# Fitting a minibinder to an ankyrin repeat protein

The surface this binder covers is a broad stretch of helices and the loops between them. Two largely hydrophobic patches account for much of it, one rich in aliphatic side chains and the other built around a tyrosine, with acidic residues along their edges. The target is an ankyrin repeat protein from the canis group, possibly a single domain of it, and the binder is a helical miniprotein of 77 residues.

Target sequence: MEKSNVSYKWPFTRNVIEEIERSKYDEMNEHLPKIYTVEDYYIQIFYCIMQSDVSGLRSLINKLQELGVSLSTILYEVRTLDVGDNLLTYAVKQKKLDIVRFLLSIGANSNVANYNNETPLSISIENGSMDIAHAILVAQ

Starting design: SRMERLLRIAFEDFKENLREEDPELYDRVDEEKKYRRFLRLLRFIIEGGMSPKEALEFLIENAAEYAAIFPDSYRKR

Structure prediction before any mutation:
């Protein structure tokens, strides 16, 4: 008969977040993994794209290259699991003009589509990002 | 420990939002790999300057986006 269980977006986390916030950072940090894998850097790249963090993205790409990962792998072989977005198609979907310009400036091929055959240009037109569409056309 | 329990509880909200937003993707990624990835990304976000609260809220709110960024090598098959 428990009708008090209202489904909130964060039903388990609200009280936990407050308790974690009261904890010292050092206590939490002790329970977080200390070592990143190459795959973790790929995820961090997508996080930087979501945050429009060009300098962080540049730093991560440089770090991957130091670890022996080619720029071609970073730009074209790292794909999202769902629709196979590469960095450029993902950045266009996220409407991140500064990131799109950066990726184009380091040589990202604006004709490479995701697994749904969506190109950077087609995505930008569909989502109404005319500034991004223009940047893509100029770089072609 | 207490912090591990708290982090596991926060991960349950991450999992629930992922299941709601992309149930097919939820099923494709190994559960323990999801948790380890969640913790590593949490560490990265906090090192970047977000408070632990902000970082957890961000990850949970965007769970499907981050789960979708698993490399193919993380597939169960």
């Amino acid at each position: 008969m428990e009708k008090s269980n209202v489904s909130y977006k964060w039903p388990f986390t609200r009280n936990v977040i407050e308790e974690i916030e009261r904890s010292k950072y050092d206590e939490m940090n002790e329970h977080l993994p200390k070592i990143y894998t190459v795959e973790d850097y790929y995820i961090q790249i997508f996080y930087c794209i979501m945050q429009s963090d060009v300098s962080g993205l540049r730093s991560l790409i440089n770090k991957l290259q130091e670890l022996g990962v080619s720029l071609s792998t970073i730009l074209y072989e790292v794909r999202t699991l769902d629709v196979g977005d590469n960095l450029l198609t993902y950045a266009v979907k996220q409407k991140k003009l500064d990131i799109v310009r950066f990726l184009l400036s380091i040589g990202a091929n604006s004709n490479v589509a995701n697994y749904n055959n969506e190109t950077p240009l087609s995505i930008s037109i569909e989502n109404g990002s005319m500034d991004i569409a223009h940047a893509i056309l100029v770089a072609q | 420990s207490r912090m591990e329990r708290l982090l596991r509880i926060a991960f349950e909200d991450f999992k629930e939002n992922l299941r709601e937003e992309d149930p097919e993707l939820y099923d494709r990624v190994d559960e323990e790999k999801k948790y380890r990835r969640f913790l590593r990304l949490l560490r990265f976000i906090i090192e970047g300057g977000m408070s632990p609260k902000e970082a957890l809220e961000f990850l949970i709110e965007n769970a499907a986006e981050y789960a979708a960024i698993f490399p193919d090598s993380y597939r169960k098959r």

All structures and binding effects here come from a computer model, with none measured in the lab.

At the start, the binder's first helix lies across target V16, I20 and M28. Its third and fourth helices cover the second patch, around target I43, Y47 and M50, while its second helix and tail reach a loop at target L81. Edited positions always belong to the binder, and each mutant is compared with the best design so far.

## 1. Position 47

Changing E to V at position 47 gives a mutant predicted to bind more tightly. The glutamate, in helix 3, forms a hydrogen bond with target Y36, whereas valine only grazes target Y25. That local exchange does not explain the gain. New contacts from the binder's tail to target I43 and L81 may contribute. The edit is carried forward.

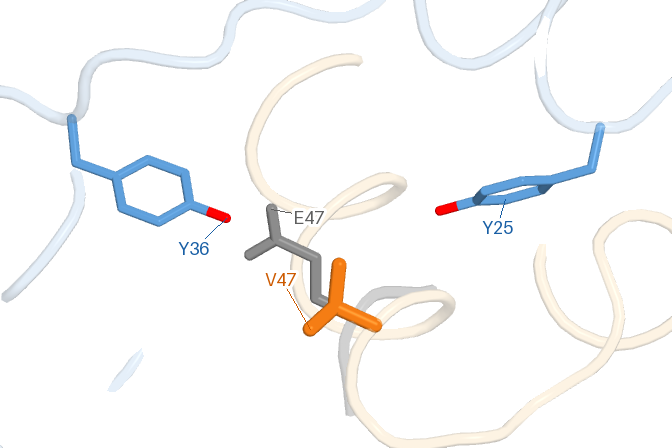
E to V at position 47 beside target Y25 and Y36, with the old side chain in gray, the new one in orange and target residues in blue. Only one of the repeated predictions is pictured each time, with dashes for its possible hydrogen bonds; the discussion ignores those that don't recur across predictions.

## 2. Positions 37 and 77

This mutant combines R to Y at position 37 with R to F at position 77, and predicted binding stays about the same. Tyrosine preserves the packing against target I43 but gives up a salt bridge to target E39. At the chain's end, phenylalanine finds target Y115, while binder I69 and F70 lose hold of target I43. Gains and losses may cancel, and neither edit is kept.

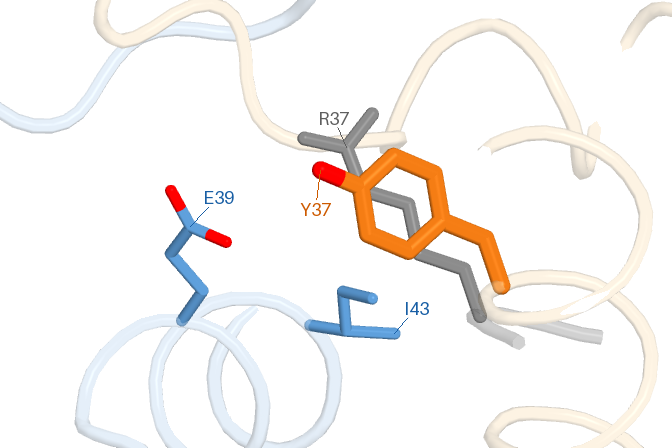
R to Y at position 37, with target E39 and I43.

## 3. Position 34

Swapping K to A at position 34 has essentially no predicted effect. This helix 3 site makes no lasting contact with the target as either residue, which probably explains its indifference. The lysine stays.

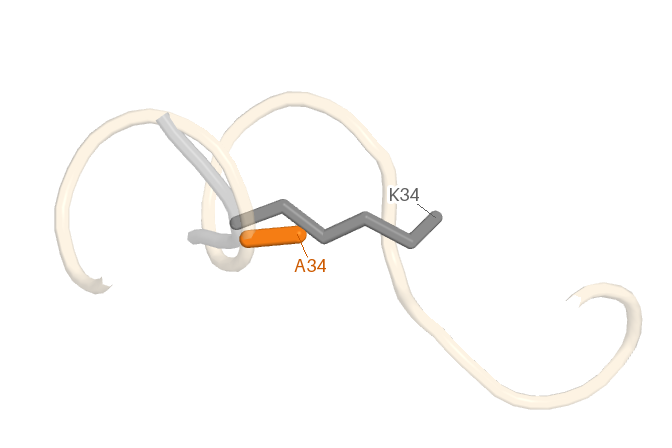
K to A at position 34, with no target residue near enough to draw.

## 4. Positions 71 and 72

Together, P to I at position 71 and D to Q at position 72 are expected to hurt. Beforehand, the proline rests on target Y42 and I43, and the aspartate on target L81. The mutant cannot be placed reliably, so its contacts are unknown. Proline restricts the backbone, and removing it may loosen the tail, but either edit could be responsible. Both are dropped.

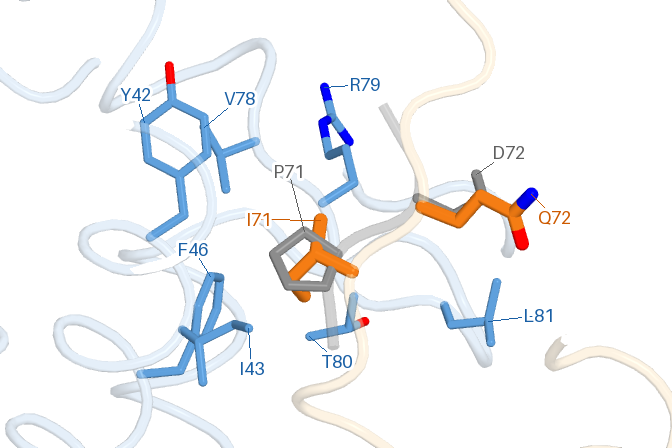
P to I at position 71 and D to Q at position 72, with target residues including Y42, I43 and L81.

## 5. Positions 44 and 68

For F to Q at position 44 with A to H at position 68, the predicted effect is strongly negative. The phenylalanine lies against target Q44 and Y47, while the alanine sits against target D82 and shares a backbone hydrogen bond with target L81. No dependable structure emerges for the mutant. A polar glutamine may suit the aromatic patch poorly, and histidine may crowd the loop, though their effects cannot be separated. Neither is kept.

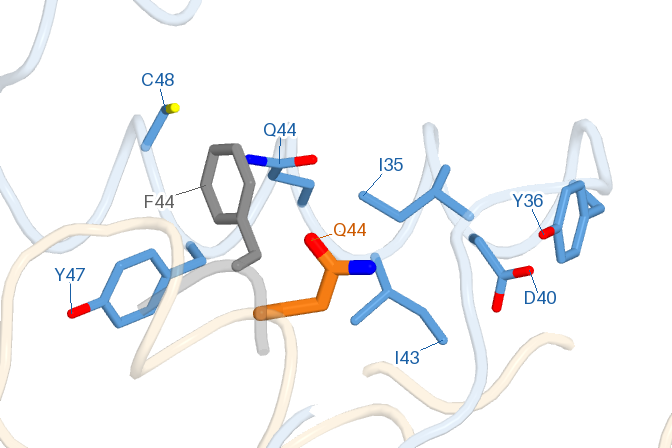
F to Q at position 44, among target residues including Y36, Q44 and Y47.

## 6. Position 70

With F to A at position 70, the binder is predicted to bind more weakly. Both residues touch target I43 from the tail, but a methyl group buries much less surface than an aromatic ring, a plausible reason for the decline. Contacts with target K34, Y36 and L81 also lapse elsewhere. The phenylalanine remains.

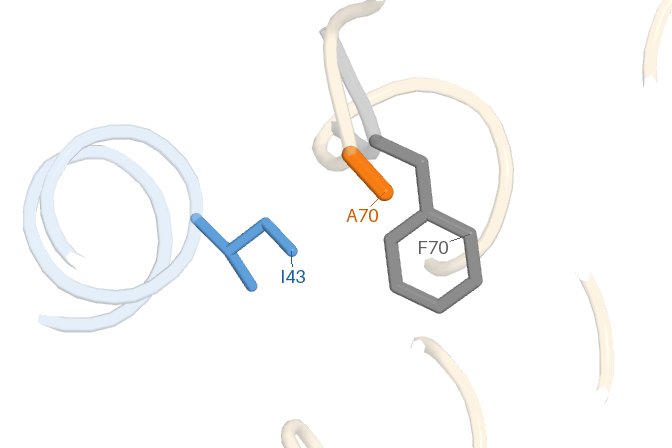
F to A at position 70, next to target I43.

## 7. Positions 40 and 66

Pairing R to T at position 40 with Y to M at position 66 is expected to help. The arginine touches target P33 and Y36, bonds to the backbone of target I35 and forms a salt bridge with target D40. Threonine simply rests against that aspartate. Methionine retains the tyrosine's contact with target M50 but not with target Y47.

Both sites therefore touch less. Smaller or more flexible side chains may let the helices settle better, consistent with binder L7 now reaching target M28 and binder R36 reaching target P33. Both edits are carried forward.

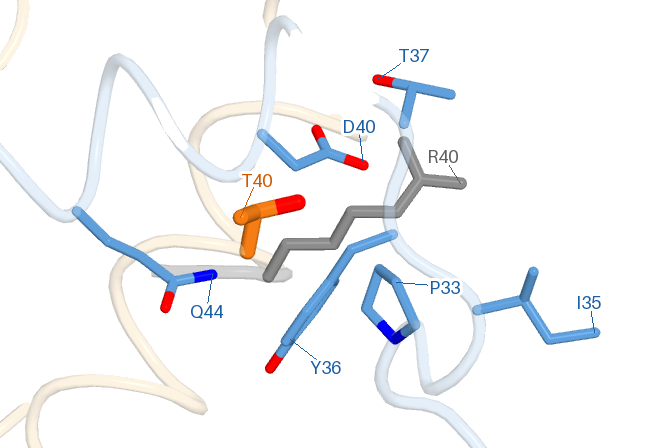
R to T at position 40, with target residues including P33, I35, Y36 and D40.

## 8. Position 4

The edit E to L at position 4 leaves predicted binding about level. In helix 1, leucine packs against target H31, which the glutamate only brushes. This contact may be too peripheral to matter much, and the edit is set aside.

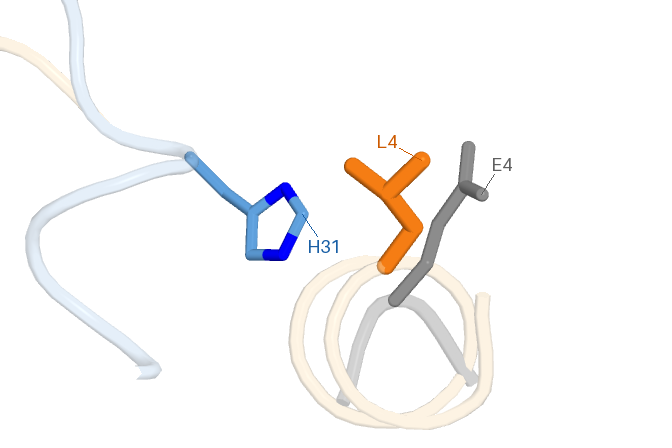
E to L at position 4, beside target H31.

## 9. Positions 20 and 45

A mutant carrying E to Q at position 20 and I to E at position 45 is predicted to bind more weakly. Position 20 has no stable target contact either way. At position 45, glutamate still lies against target Y47 and even adds a hydrogen bond to it. The likely problem is that shielding a charge from water in a hydrophobic patch costs more than the bond returns. Neither edit is kept.

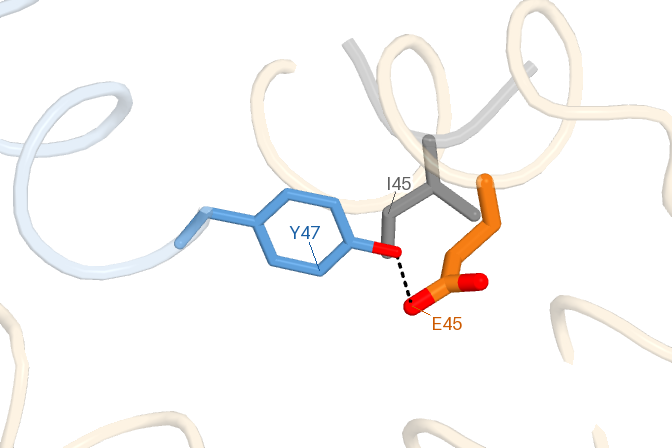
I to E at position 45, against target Y47.

## 10. Positions 46 and 53

Making I to L at position 46 and K to E at position 53 produces little predicted change. Leucine covers target Y25 and M28 just as isoleucine does. The charge reversal in helix 4 exchanges a salt bridge to target E18, plus nearby packing, for a bridge to target K24. Having partners of both signs within reach may make this site tolerant. The best design so far stands.

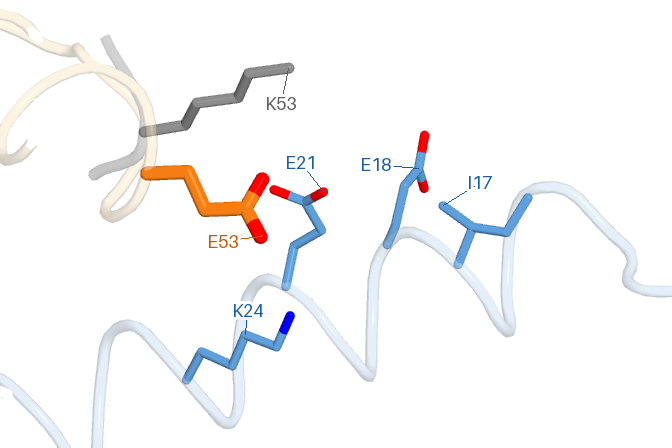
K to E at position 53, with target I17, E18, E21 and K24.

## 11. Position 47

For V to E at position 47, the predicted effect is positive. A glancing contact with target Y25 gives way to the original hydrogen bond with target Y36. This reverses the first mutant, yet each direction is favored in its turn. The binder has since changed at positions 40 and 66, and its T40 now also settles against target Y36, so the glutamate's value may depend on its neighbors. It is carried forward.

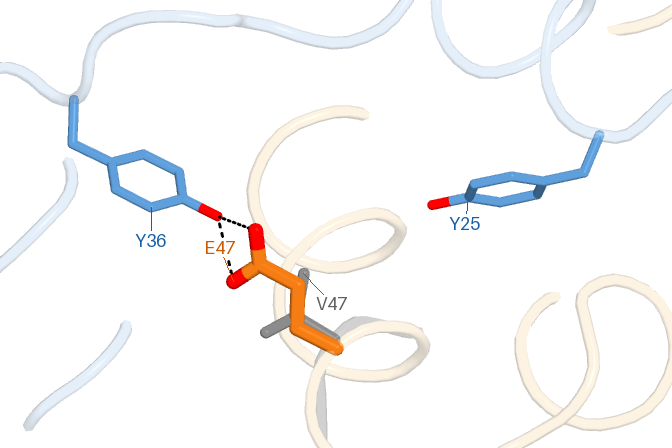
V to E at position 47, with target Y25 and Y36.

## 12. Positions 9 and 37

With I to L at position 9 and R to G at position 37, the mutant is predicted to bind more tightly. Leucine loses the isoleucine's contacts with target F12 and V16. Glycine gives up the salt bridge to target E39 and scarcely reaches target I43. These losses do not explain the result, although elsewhere binder M66 gains target Y47 and binder D72 gains target R79. Both edits are kept.

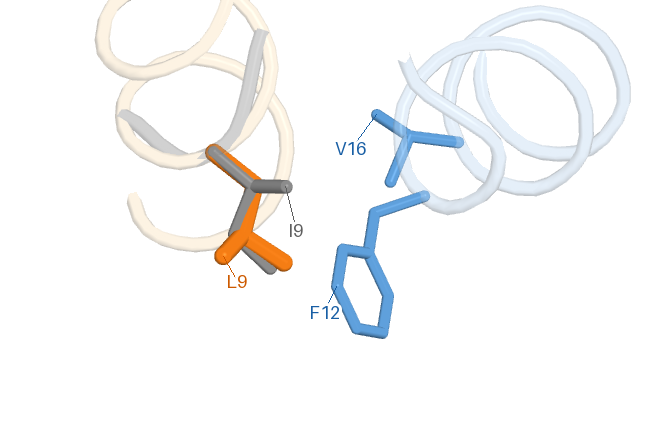
I to L at position 9, near target F12 and V16.

## 13. Positions 45 and 57

Combining I to V at position 45 with E to R at position 57 is expected to make little difference. Valine maintains a nonpolar contact with target Y47, fitting the idea that charge is the trouble with glutamate there. Arginine loses a hydrogen bond to target Y8 and only skims that residue and target I17. Neither edit is adopted.

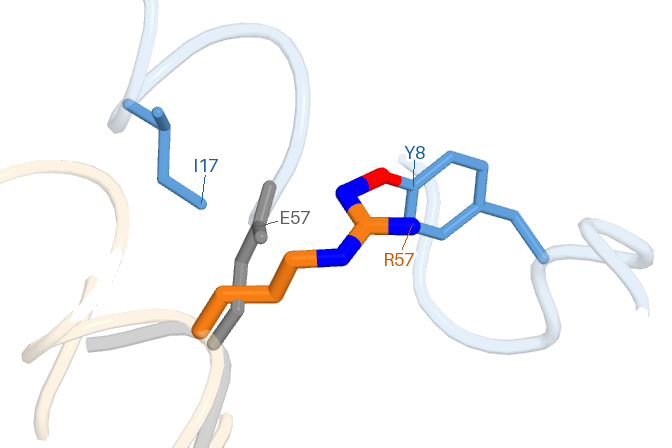
E to R at position 57, with target Y8 and I17.

## 14. Positions 50 and 60

The predicted effect of M to I at position 50 and I to Y at position 60 is roughly neutral. Position 50 sits in a loop without a regular target partner. In helix 4, tyrosine keeps the contact with target W10 and loses target T13, so the larger ring brings no evident advantage. Both edits are left behind.

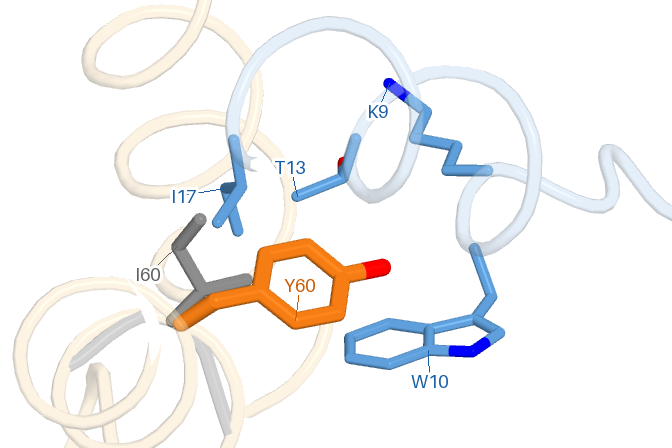
I to Y at position 60, with target K9, W10, T13 and I17.

## 15. Positions 41 and 44

Two helix 3 edits, L to M at position 41 and F to L at position 44, are together expected to hurt. Methionine preserves contacts with target I43 and Y47. Leucine at position 44 touches target I43 and Q44 but no longer reaches target Y47 or C48. Binder F58 and M66 also come away from target Y47, suggesting that poorer coverage of this ring is the cost. The pair is dropped.

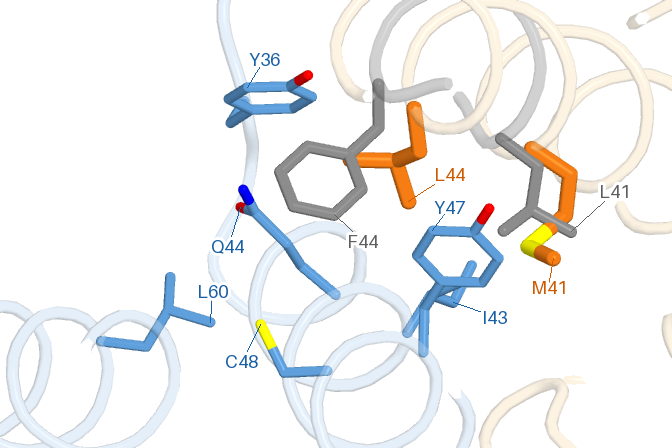
F to L at position 44 and L to M at position 41, with target residues including I43, Q44, Y47 and C48.

## 16. Positions 13 and 69

After D to G at position 13 and I to V at position 69, predicted binding hardly moves. Glycine loses hydrogen bonds to target T13 and packing against target W10. Valine keeps target F46 but lets go of target I43, Y47, M50 and Y90. The contacts do not explain why so much can be lost so cheaply. Neither edit is retained.

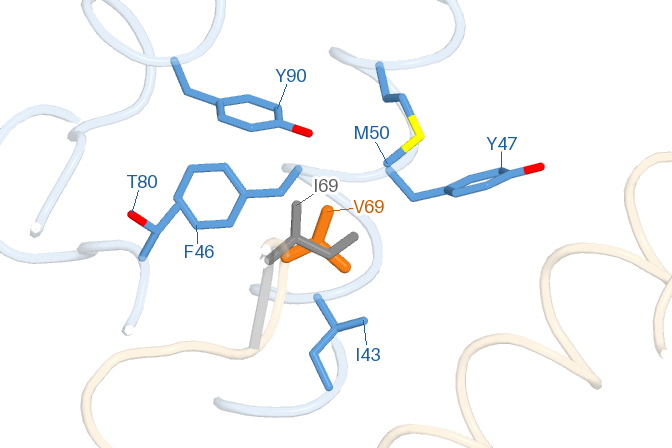
I to V at position 69, with target residues including F46, Y47, M50 and Y90.

## 17. Positions 17 and 68

This mutant has N to A at position 17 and A to N at position 68, and is predicted to bind about as tightly as before. Position 17 touches target W10 either way. Asparagine at position 68 turns a faint contact into hydrogen bonds with the backbone of target L81 and D82. These may merely replace bonds to water, and the best design so far is unchanged.

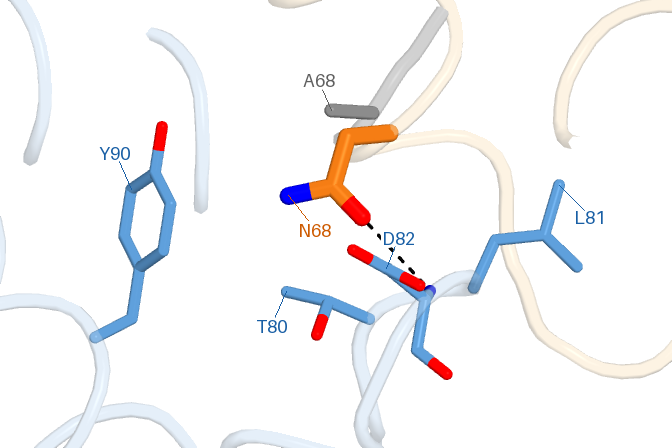
A to N at position 68, with target T80, L81, D82 and Y90.

## 18. Positions 28 and 37

Changing R to N at position 28 and G to F at position 37 has a positive predicted effect. In helix 2, asparagine loses the arginine's bond to the backbone of target D82 and most of its contact with target L81, which binder F70 now touches. Phenylalanine at position 37 covers target I43 and should favor a helix more than glycine does. That may contribute, but neither edit is tested alone. Both are kept.

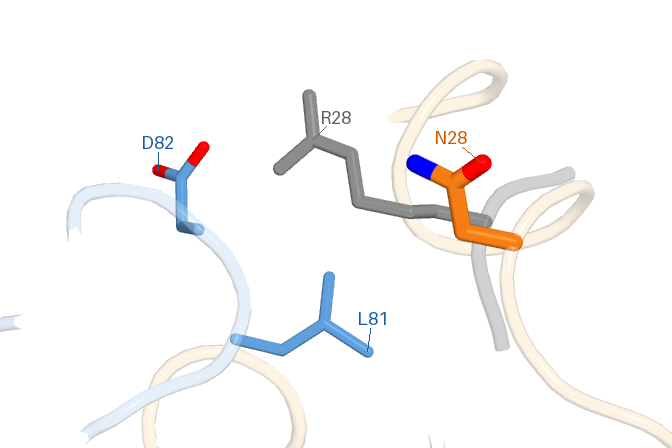
R to N at position 28, beside target L81 and D82.

## What this target wants from a binder

Mutant 18 is the best design overall and is predicted to bind far more tightly than the start. Its net edits are I to L at position 9, R to N at position 28, R to F at position 37, R to T at position 40 and Y to M at position 66.

Final design: SRMERLLRLAFEDFKENLREEDPELYDNVDEEKKYRFFLTLLRFIIEGGMSPKEALEFLIENAAEMAAIFPDSYRKR

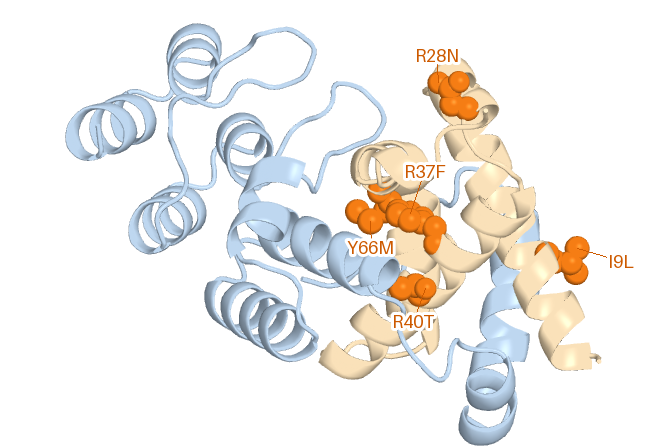
The final complex, with the target in pale blue, the binder in pale orange and side chains that differ from the start as orange spheres.

The predictions favor hydrophobic coverage of target I43, Y47 and M50, supplied by binder F37, L41, F44, I45, F58, M66 and I69. An aromatic ring appears preferable at position 44 and a nonpolar branched residue at position 45, although both inferences rest on paired edits. On the other patch, binder M3, L6, L7 and L56 provide nonpolar chains against target V16, I17, I20 and M28. In the tail, phenylalanine is favored over alanine at position 70.

Polar residues border this packing: binder R2 pairs with target E19 and E27, binder R36 with target D40, and binder E47 bonds to target Y36. Even beside these acidic residues, the favored design has uncharged side chains in place of arginine at positions 28, 37 and 40. The predictions argue against putting a charge next to target Y47, uncovering its ring or replacing binder P71 and D72 together, and they give no reason to value an extra hydrogen bond for its own sake.